# Fitting an antibody to a YcgL domain

A tyrosine on a strand sits in the middle of our site, with charged helices beside it. It belongs to the target, a YcgL domain-containing protein from Actinomycetes, and the binder is an antibody Fv. Every structure and every change in binding here is predicted; none is measured.

Here is the target: MSADYEVEYPASLDGYELETEAKGYLVDLVVRSGPRRWNLTVYDPTRLSQEVADELRISGYFALPNLLVVPEVTRDAIATALNALAATDFADLD

And here is the starting antibody: VH: QVQLVQSGAEVKKPGASVKVSCKAFGYTLTDYIIHWVRQAPGQGLEWVGWIRIDTGRTNYAQKFQGRVTMTRDTSISTAYMELSRLRSDDTAVYYCARERVFYDALIIWGQGTMVTVSS VL: DIQMTQSPSSVSASVGDRVTIACRASESVDSYLNWYQQRPGKAPQLLIYAASTLRSGVPSRFSGSGSGTDFTLTINSLQPEDFATYYCQQSGRVPFTFGGGTKLEIK

Structure prediction before any mutation:
């Protein structure tokens, strides 16, 4: 049985869904399940690859908590991924 | 290190078009989004638009919609901005800049291309 | 379009001074606020992204703060190389508008 959860999308997404999909990332996605709360960073695969390349060149490392990779950064793709995470009681989030 | 090198200065008459190039050096073009920003002499910075290199998708400031076209040629790691129906108030330095993915900050800038529009 | 209001438009200061530059957005941009330094005749250079995160290699005398609509760039113990024009820019919503700039001049 999947865990119940709520999602709080950042205000920057409202009315700008097409721009967010084109950009390929979304920060400050908040997920709550009972008393637990996580802040996620969402990428499409290509945008993540670009971020990794830049960070390695500039800083020498890339480290990010609660990374979520989806095929397209859309509400539907995020919801699908969150439902799958809920099925394991968000065990993959910290 | 990634470097952006722009084409040379242009002098144009009103009504003409100009096409500025921006070539990436450092490694195979992996930049997702190249922005274009202009600066009229003695003035501040003005965002013109961006192009996502892998898809060719663009977004332009409304002020330039219908007059600006951004394109790319990935085989030579080059982005382009073409501005048509030039007016004297289009006189500016035009910069290309590659964003940092996180927060879309413009981390790498070209040297700028002066475009002068005079009658 | 989100309007970015930057103040002061210019400031005259001495080496060693603390300088504060303000940037206000007409609507919330969350933490999508970047700061650039531009020396005369040069392209702008990124100083700070995400309102408060210094670009690698930027001296620690620079700091940024704020979120939502009100943001501040602070330069502690001003150095000769800091005399330049500073721009804020929001990157939360297209078009990615800049503030009008703050010219920092030597007194």
């Amino acid at each position: 049985m999947s865990a119940d959860y709520e999602v709080e999308y950042p205000a920057s997404l409202d009315g700008y869904e097409l721009e967010t999909e084109a950009k390929g990332y979304l920060v400050d996605l908040v997920v709550r399940s009972g008393p637990r709360r996580w802040n996620l960073t969402v990428y499409d695969p290509t945008r993540l690859s670009q971020e990794v390349a830049d960070e390695l060149r500039i800083s020498g490392y890339f480290a990010l908590p609660n990374l979520l990779v989806v095929p397209e950064v859309t509400r539907d793709a995020i919801a699908t991924a969150l439902n799958a995470l809920a099925a394991t009681d968000f065990a993959d989030l910290d | 290190q990634v470097q952006l090198v722009q084409s040379g200065a242009e002098v144009k008459k009103p009504g003409a078009s100009v096409k500025v190039s921006c070539k990436a050096f450092g490694y195979t073009l992996t930049d997702y989004i190249i922005h274009w920003v202009r600066q009229a002499p003695g003035q501040g910075l003005e965002w013109v638009g961006w192009i996502r290199i892998d898809t060719g998708r663009t977004n332009y400031a409304q002020k330039f919609q219908g007059r600006v076209t951004m394109t790319r040629d990935t085989s030579i790691s080059t982005a382009y901005m073409e501005l048509s129906r030039l007016r004297s108030d289009d006189t500016a330095v035009y910069y290309c800049a590659r964003e940092r993915v996180f927060y879309d900050a413009l981390i790498i800038w070209g040297q700028g291309t002066m475009v002068t529009v005079s009658s | 379009d989100i309007q970015m209001t930057q103040s002061p438009s210019s400031v005259s200061a001495s080496v060693g001074d603390r300088v504060t530059i303000a940037c206000r957005a007409s609507e919330s941009v969350d933490s999508y606020l970047n700061w650039y330094q531009q020396r005369p005749g040069k392209a702008p250079q990124l100083l700070i992204y995400a309102a408060s995160t210094l670009r690698s290699g930027v001296p620690s005398r620079f700091s940024g703060s704020g979120s939502g609509t009100d943001f501040t760039l602070t330069i502690n113990s001003l150095q000769p190389e800091d005399f330049a024009t500073y721009y804020c820019q929001q990157s939360g919503r297209v078009p990615f508008t800049f503030g009008g700039g703050t010219k920092l001049e030597i007194k």

Numbering runs sequentially along each chain, not by an antibody scheme. We compare each mutant with the parent sequence, meaning the best design so far.

## The heavy-chain CDR3 loop

We begin with heavy-chain R98N and F102Y together, and the modelled interface deteriorates. In the parent sequence, Arg98 forms a salt bridge with target Asp54, while Phe102 rests against target Val27, Thr41, Tyr43 and Glu51. The mutant cannot be placed reliably, and we cannot blame either swap alone.

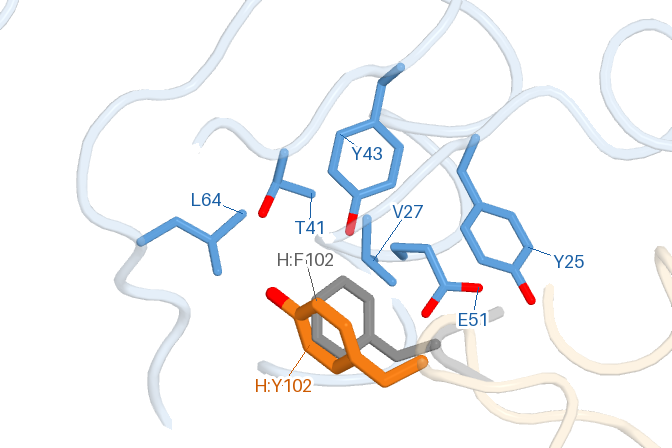
Heavy-chain F102Y near target Val27, Tyr43 and Glu51, with the old side chain gray, the new one orange and target residues blue. Here and below, any dashes link polar atoms that lie close in one sampled model; the discussion ignores those that don't recur across predictions.

Pair heavy-chain T30H with R98A, and the predicted effect is negative. Thr30 has no steady contact to lose, so the missing bridge to target Asp54 is the likelier cause. With two swaps and an uncertain structure, that remains an inference.

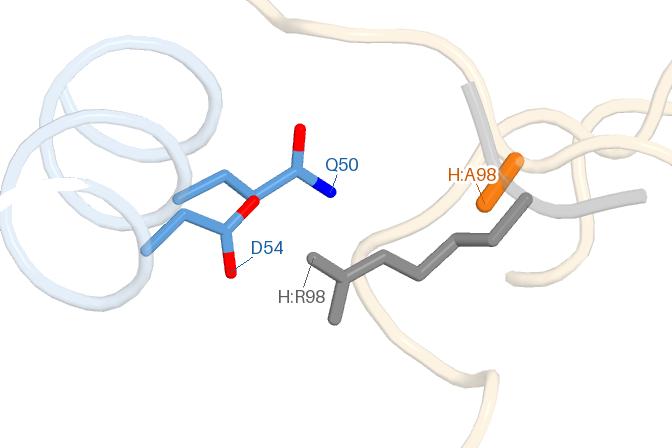
Heavy-chain R98A beside target Gln50 and Asp54.

With heavy-chain V101W, the modelled interface deteriorates. Valine nestles among target Tyr25, Arg47, Gln50 and Glu51. Tryptophan is probably too bulky there, although we have no dependable structure to check.

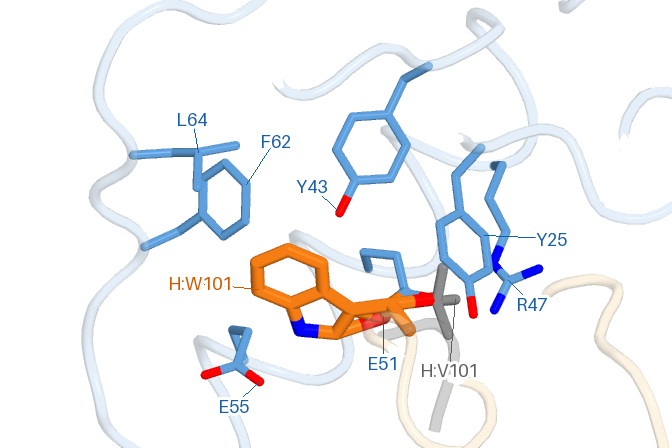
Heavy-chain V101W among target Tyr25, Tyr43, Arg47 and Glu51.

Now take heavy-chain F102R: the modelled interface improves greatly. Like phenylalanine, arginine lies against target Val27, Tyr43 and Glu51, but it adds packing with Tyr25, a hydrogen bond to Tyr43 and a salt bridge to Glu51. A long stem with a charged tip seems to suit this partly aromatic, partly acidic patch. Although heavy-chain Asp104 loses its bridge to target Arg47, this mutant becomes the parent sequence.

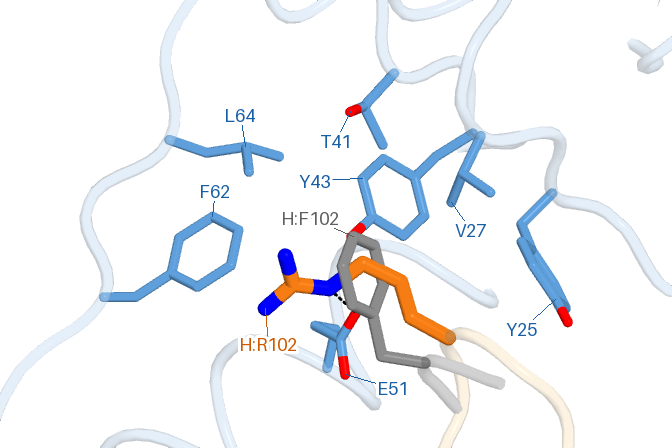
Heavy-chain F102R with target Tyr25, Val27, Tyr43 and Glu51.

## Around target Ala22 and Tyr25

Heavy-chain R57K leaves the modelled interface about as good as before. Arginine touches target Ala22 and bridges to Glu21, whereas lysine only grazes them, so that bridge looks dispensable. We keep arginine.

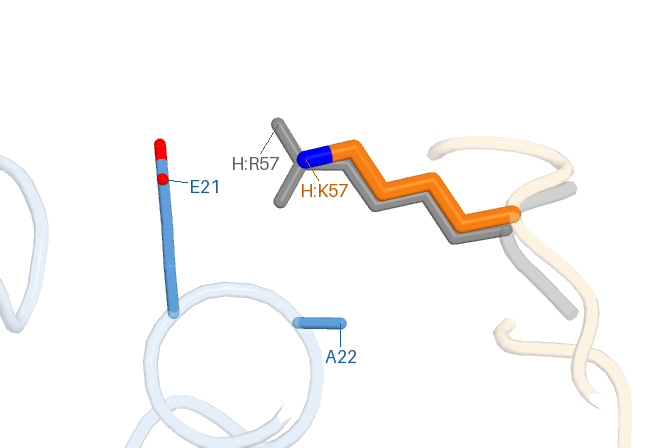
Heavy-chain R57K beside target Glu21 and Ala22.

For heavy-chain R102Q, the predicted effect is negative. Glutamine keeps the hydrogen bond to target Tyr43, but loses the Glu51 salt bridge and the packing against both residues. Since neutral phenylalanine also trails arginine, the charge probably matters.

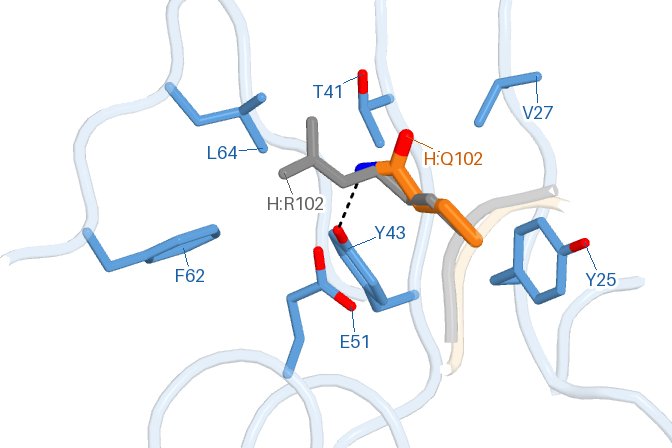
Heavy-chain R102Q with target Tyr25, Val27, Tyr43 and Glu51.

The predicted effect of heavy-chain D104T is roughly neutral. Threonine gives up aspartate's salt bridge to target Lys23 but preserves the hydrogen bonds to Tyr25, which may be the more useful contacts. The parent sequence stays.

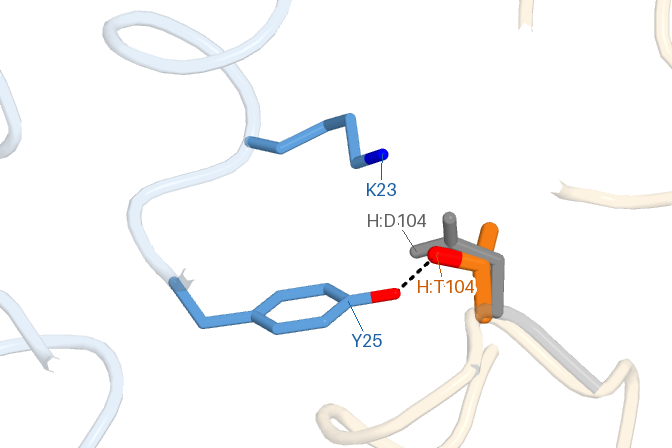
Heavy-chain D104T next to target Lys23 and Tyr25.

With heavy-chain V101K, the modelled interface deteriorates sharply. Valine by now touches target Tyr43 as well, and no trustworthy structure emerges for lysine. Taken with tryptophan, this suggests a snug space that suits a small, uncharged side chain.

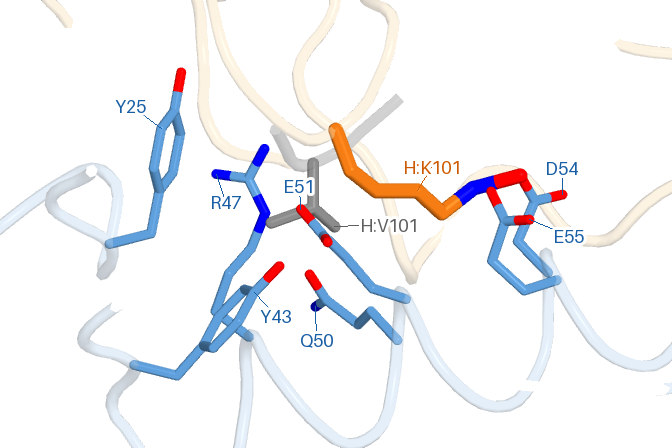
Heavy-chain V101K among target Tyr25, Tyr43, Arg47, Gln50 and Glu51.

Heavy-chain R52K makes little predicted difference and is not carried forward. Lysine retains the hydrogen bond to the backbone of target Ala22. It loses arginine's bridge to target Asp44 but also escapes the like charge of Arg47, so the two changes may cancel.

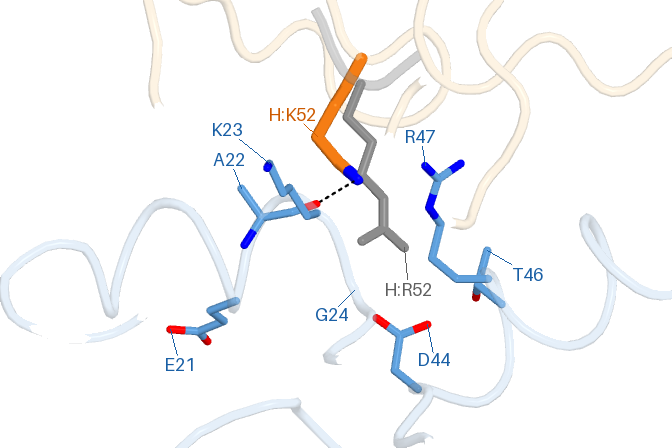
Heavy-chain R52K near target Ala22, Asp44 and Arg47.

Make the heavy-chain swap Y103N, and the predicted effect is negative. The backbone still hydrogen-bonds to target Tyr25, but the packing against Val27 goes, as do light-chain contacts with target Tyr25 and Glu19. Asparagine is plausibly too small to stand in for the ring.

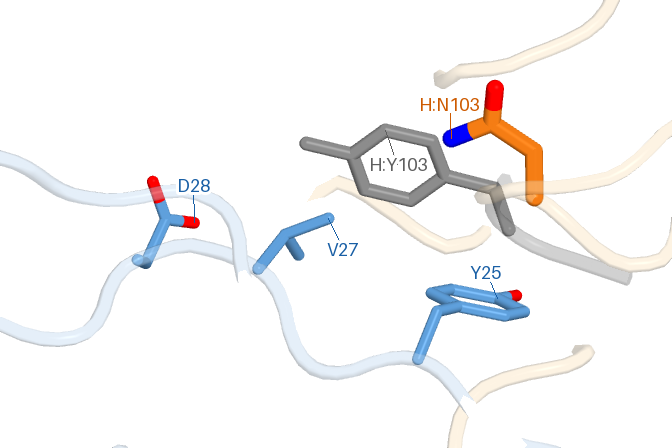
Heavy-chain Y103N beside target Tyr25, Val27 and Asp28.

## Where the heavy and light chains meet

Light-chain F96L has a negative predicted effect. Phenylalanine only brushes target Glu19 and Lys23, and leucine makes no lasting contact, so direct contacts explain little. Perhaps the ring supports the neighbouring loops.

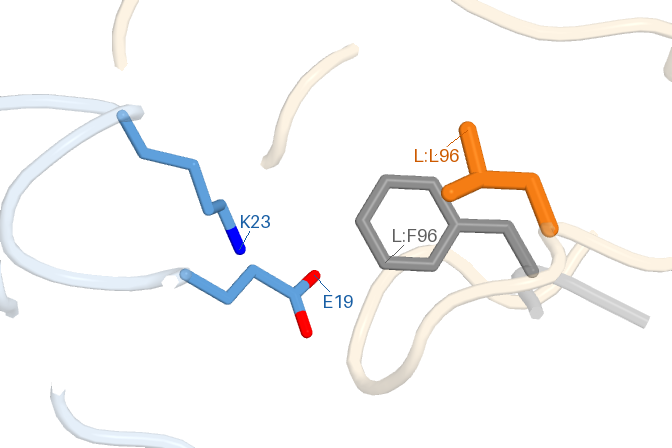
Light-chain F96L near target Glu19 and Lys23.

Next is heavy-chain D104W, and the modelled interface deteriorates. Tryptophan leans on target Lys23 and Tyr25 without aspartate's salt bridge or hydrogen bonds, and heavy-chain Arg102 loses contact with target Val27 and Tyr43. Threonine manages without the bridge, so the lost hydrogen bonds or the extra bulk are better suspects.

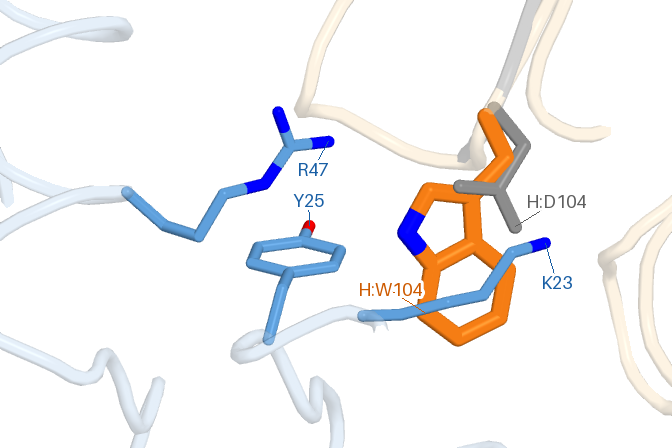
Heavy-chain D104W with target Lys23, Tyr25 and Arg47.

For heavy-chain Y103M, the predicted effect is strongly negative. Methionine hardly reaches target Tyr25, losing both the Val27 packing and the backbone hydrogen bond that asparagine preserves. Other heavy-chain contacts shift too, suggesting that tyrosine helps seat the loop.

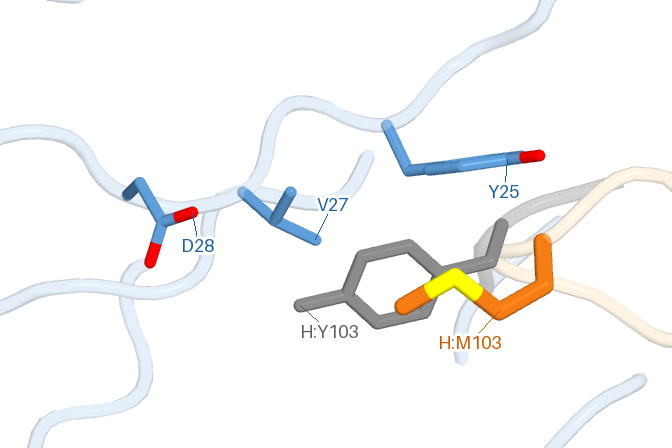
Heavy-chain Y103M beside target Tyr25, Val27 and Asp28.

## The flanking helices

Combine heavy-chain E99D with light-chain G92F, and the modelled interface improves greatly. The shorter aspartate keeps glutamate's salt bridge to target Arg47. Phenylalanine covers target Ala11 and Ser12, where glycine offers almost no contact, and light-chain Arg93 gains a hydrogen bond to the Ala11 backbone, though light-chain contacts with target Val27 and Glu19 are lost. The added packing is a tempting explanation, but neither swap is tested alone. Both enter the parent sequence.

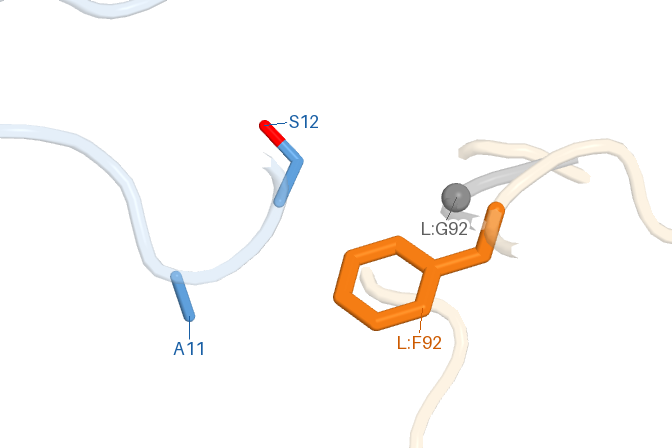
Light-chain G92F next to target Ala11 and Ser12.

With heavy-chain Y32S, the predicted effect is positive. Tyrosine lies against target Gln50, which serine scarcely touches. But look next door: heavy-chain Asp31 now packs against that glutamine and forms hydrogen bonds with target Arg47 and Gln50. The smaller side chain may let the loop settle closer, and we carry it forward.

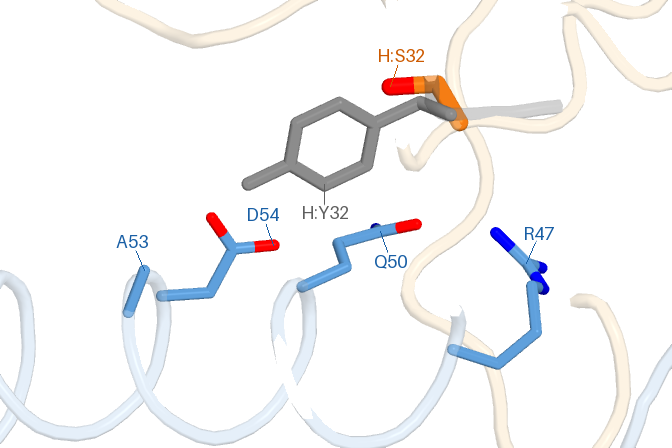
Heavy-chain Y32S near target Arg47, Gln50 and Asp54.

With heavy-chain R52A, the modelled interface deteriorates. Alanine loses the hydrogen bond to target Ala22 and the bridge to Asp44, while target Arg47 trades its partner, heavy-chain Asp99, for heavy-chain Asp54. Lysine is tolerated earlier without the Asp44 bridge, so the Ala22 bond or this rearrangement probably matters more.

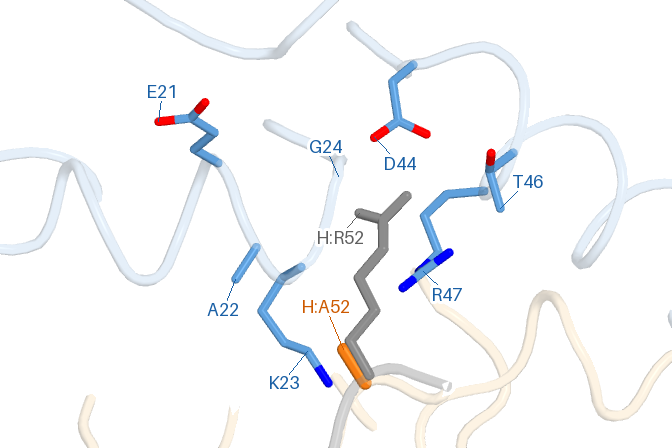
Heavy-chain R52A near target Ala22, Asp44 and Arg47.

## The whole interface

The best design carries heavy-chain Y32S, E99D and F102R with light-chain G92F. Its interface is confidently modelled, and its predicted binding is far better than at the start.

Here is its sequence: VH: QVQLVQSGAEVKKPGASVKVSCKAFGYTLTDSIIHWVRQAPGQGLEWVGWIRIDTGRTNYAQKFQGRVTMTRDTSISTAYMELSRLRSDDTAVYYCARDRVRYDALIIWGQGTMVTVSS VL: DIQMTQSPSSVSASVGDRVTIACRASESVDSYLNWYQQRPGKAPQLLIYAASTLRSGVPSRFSGSGSGTDFTLTINSLQPEDFATYYCQQSFRVPFTFGGGTKLEIK

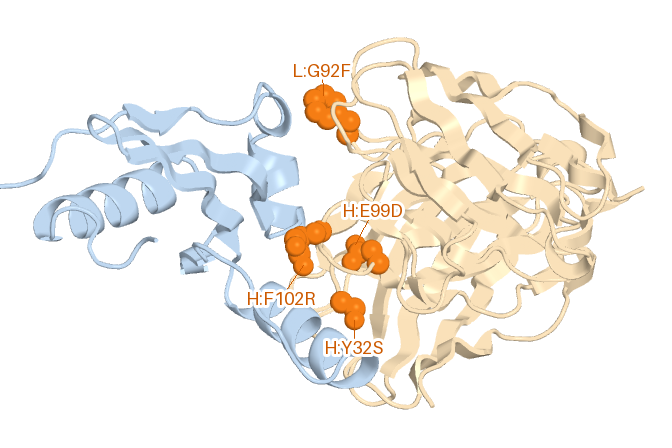
The final complex, with the target pale blue, the binder pale orange and side chains that differ from the start as orange spheres.

So what does this target want? At the centre, the predictions favor a heavy-chain CDR3 with compact Val101, Arg102 reaching target Tyr43 and Glu51, Tyr103 against target Val27, and a small hydrogen-bonding residue at 104 facing target Tyr25. Around it, they favor a long, basic side chain at heavy-chain 52, serine over tyrosine at heavy-chain 32, and phenylalanine over leucine at light-chain 96. Heavy-chain Arg98 and Asp99 and light-chain Phe92 are supported only by paired swaps.

The predictions argue against bulk or positive charge at heavy-chain 101, tryptophan at 104, and removing the charge at 102 or the ring at 103. They also suggest judging each salt bridge separately: the one to target Glu51 appears valuable, while those to Glu21, Lys23 and Asp44 can each go with little predicted cost.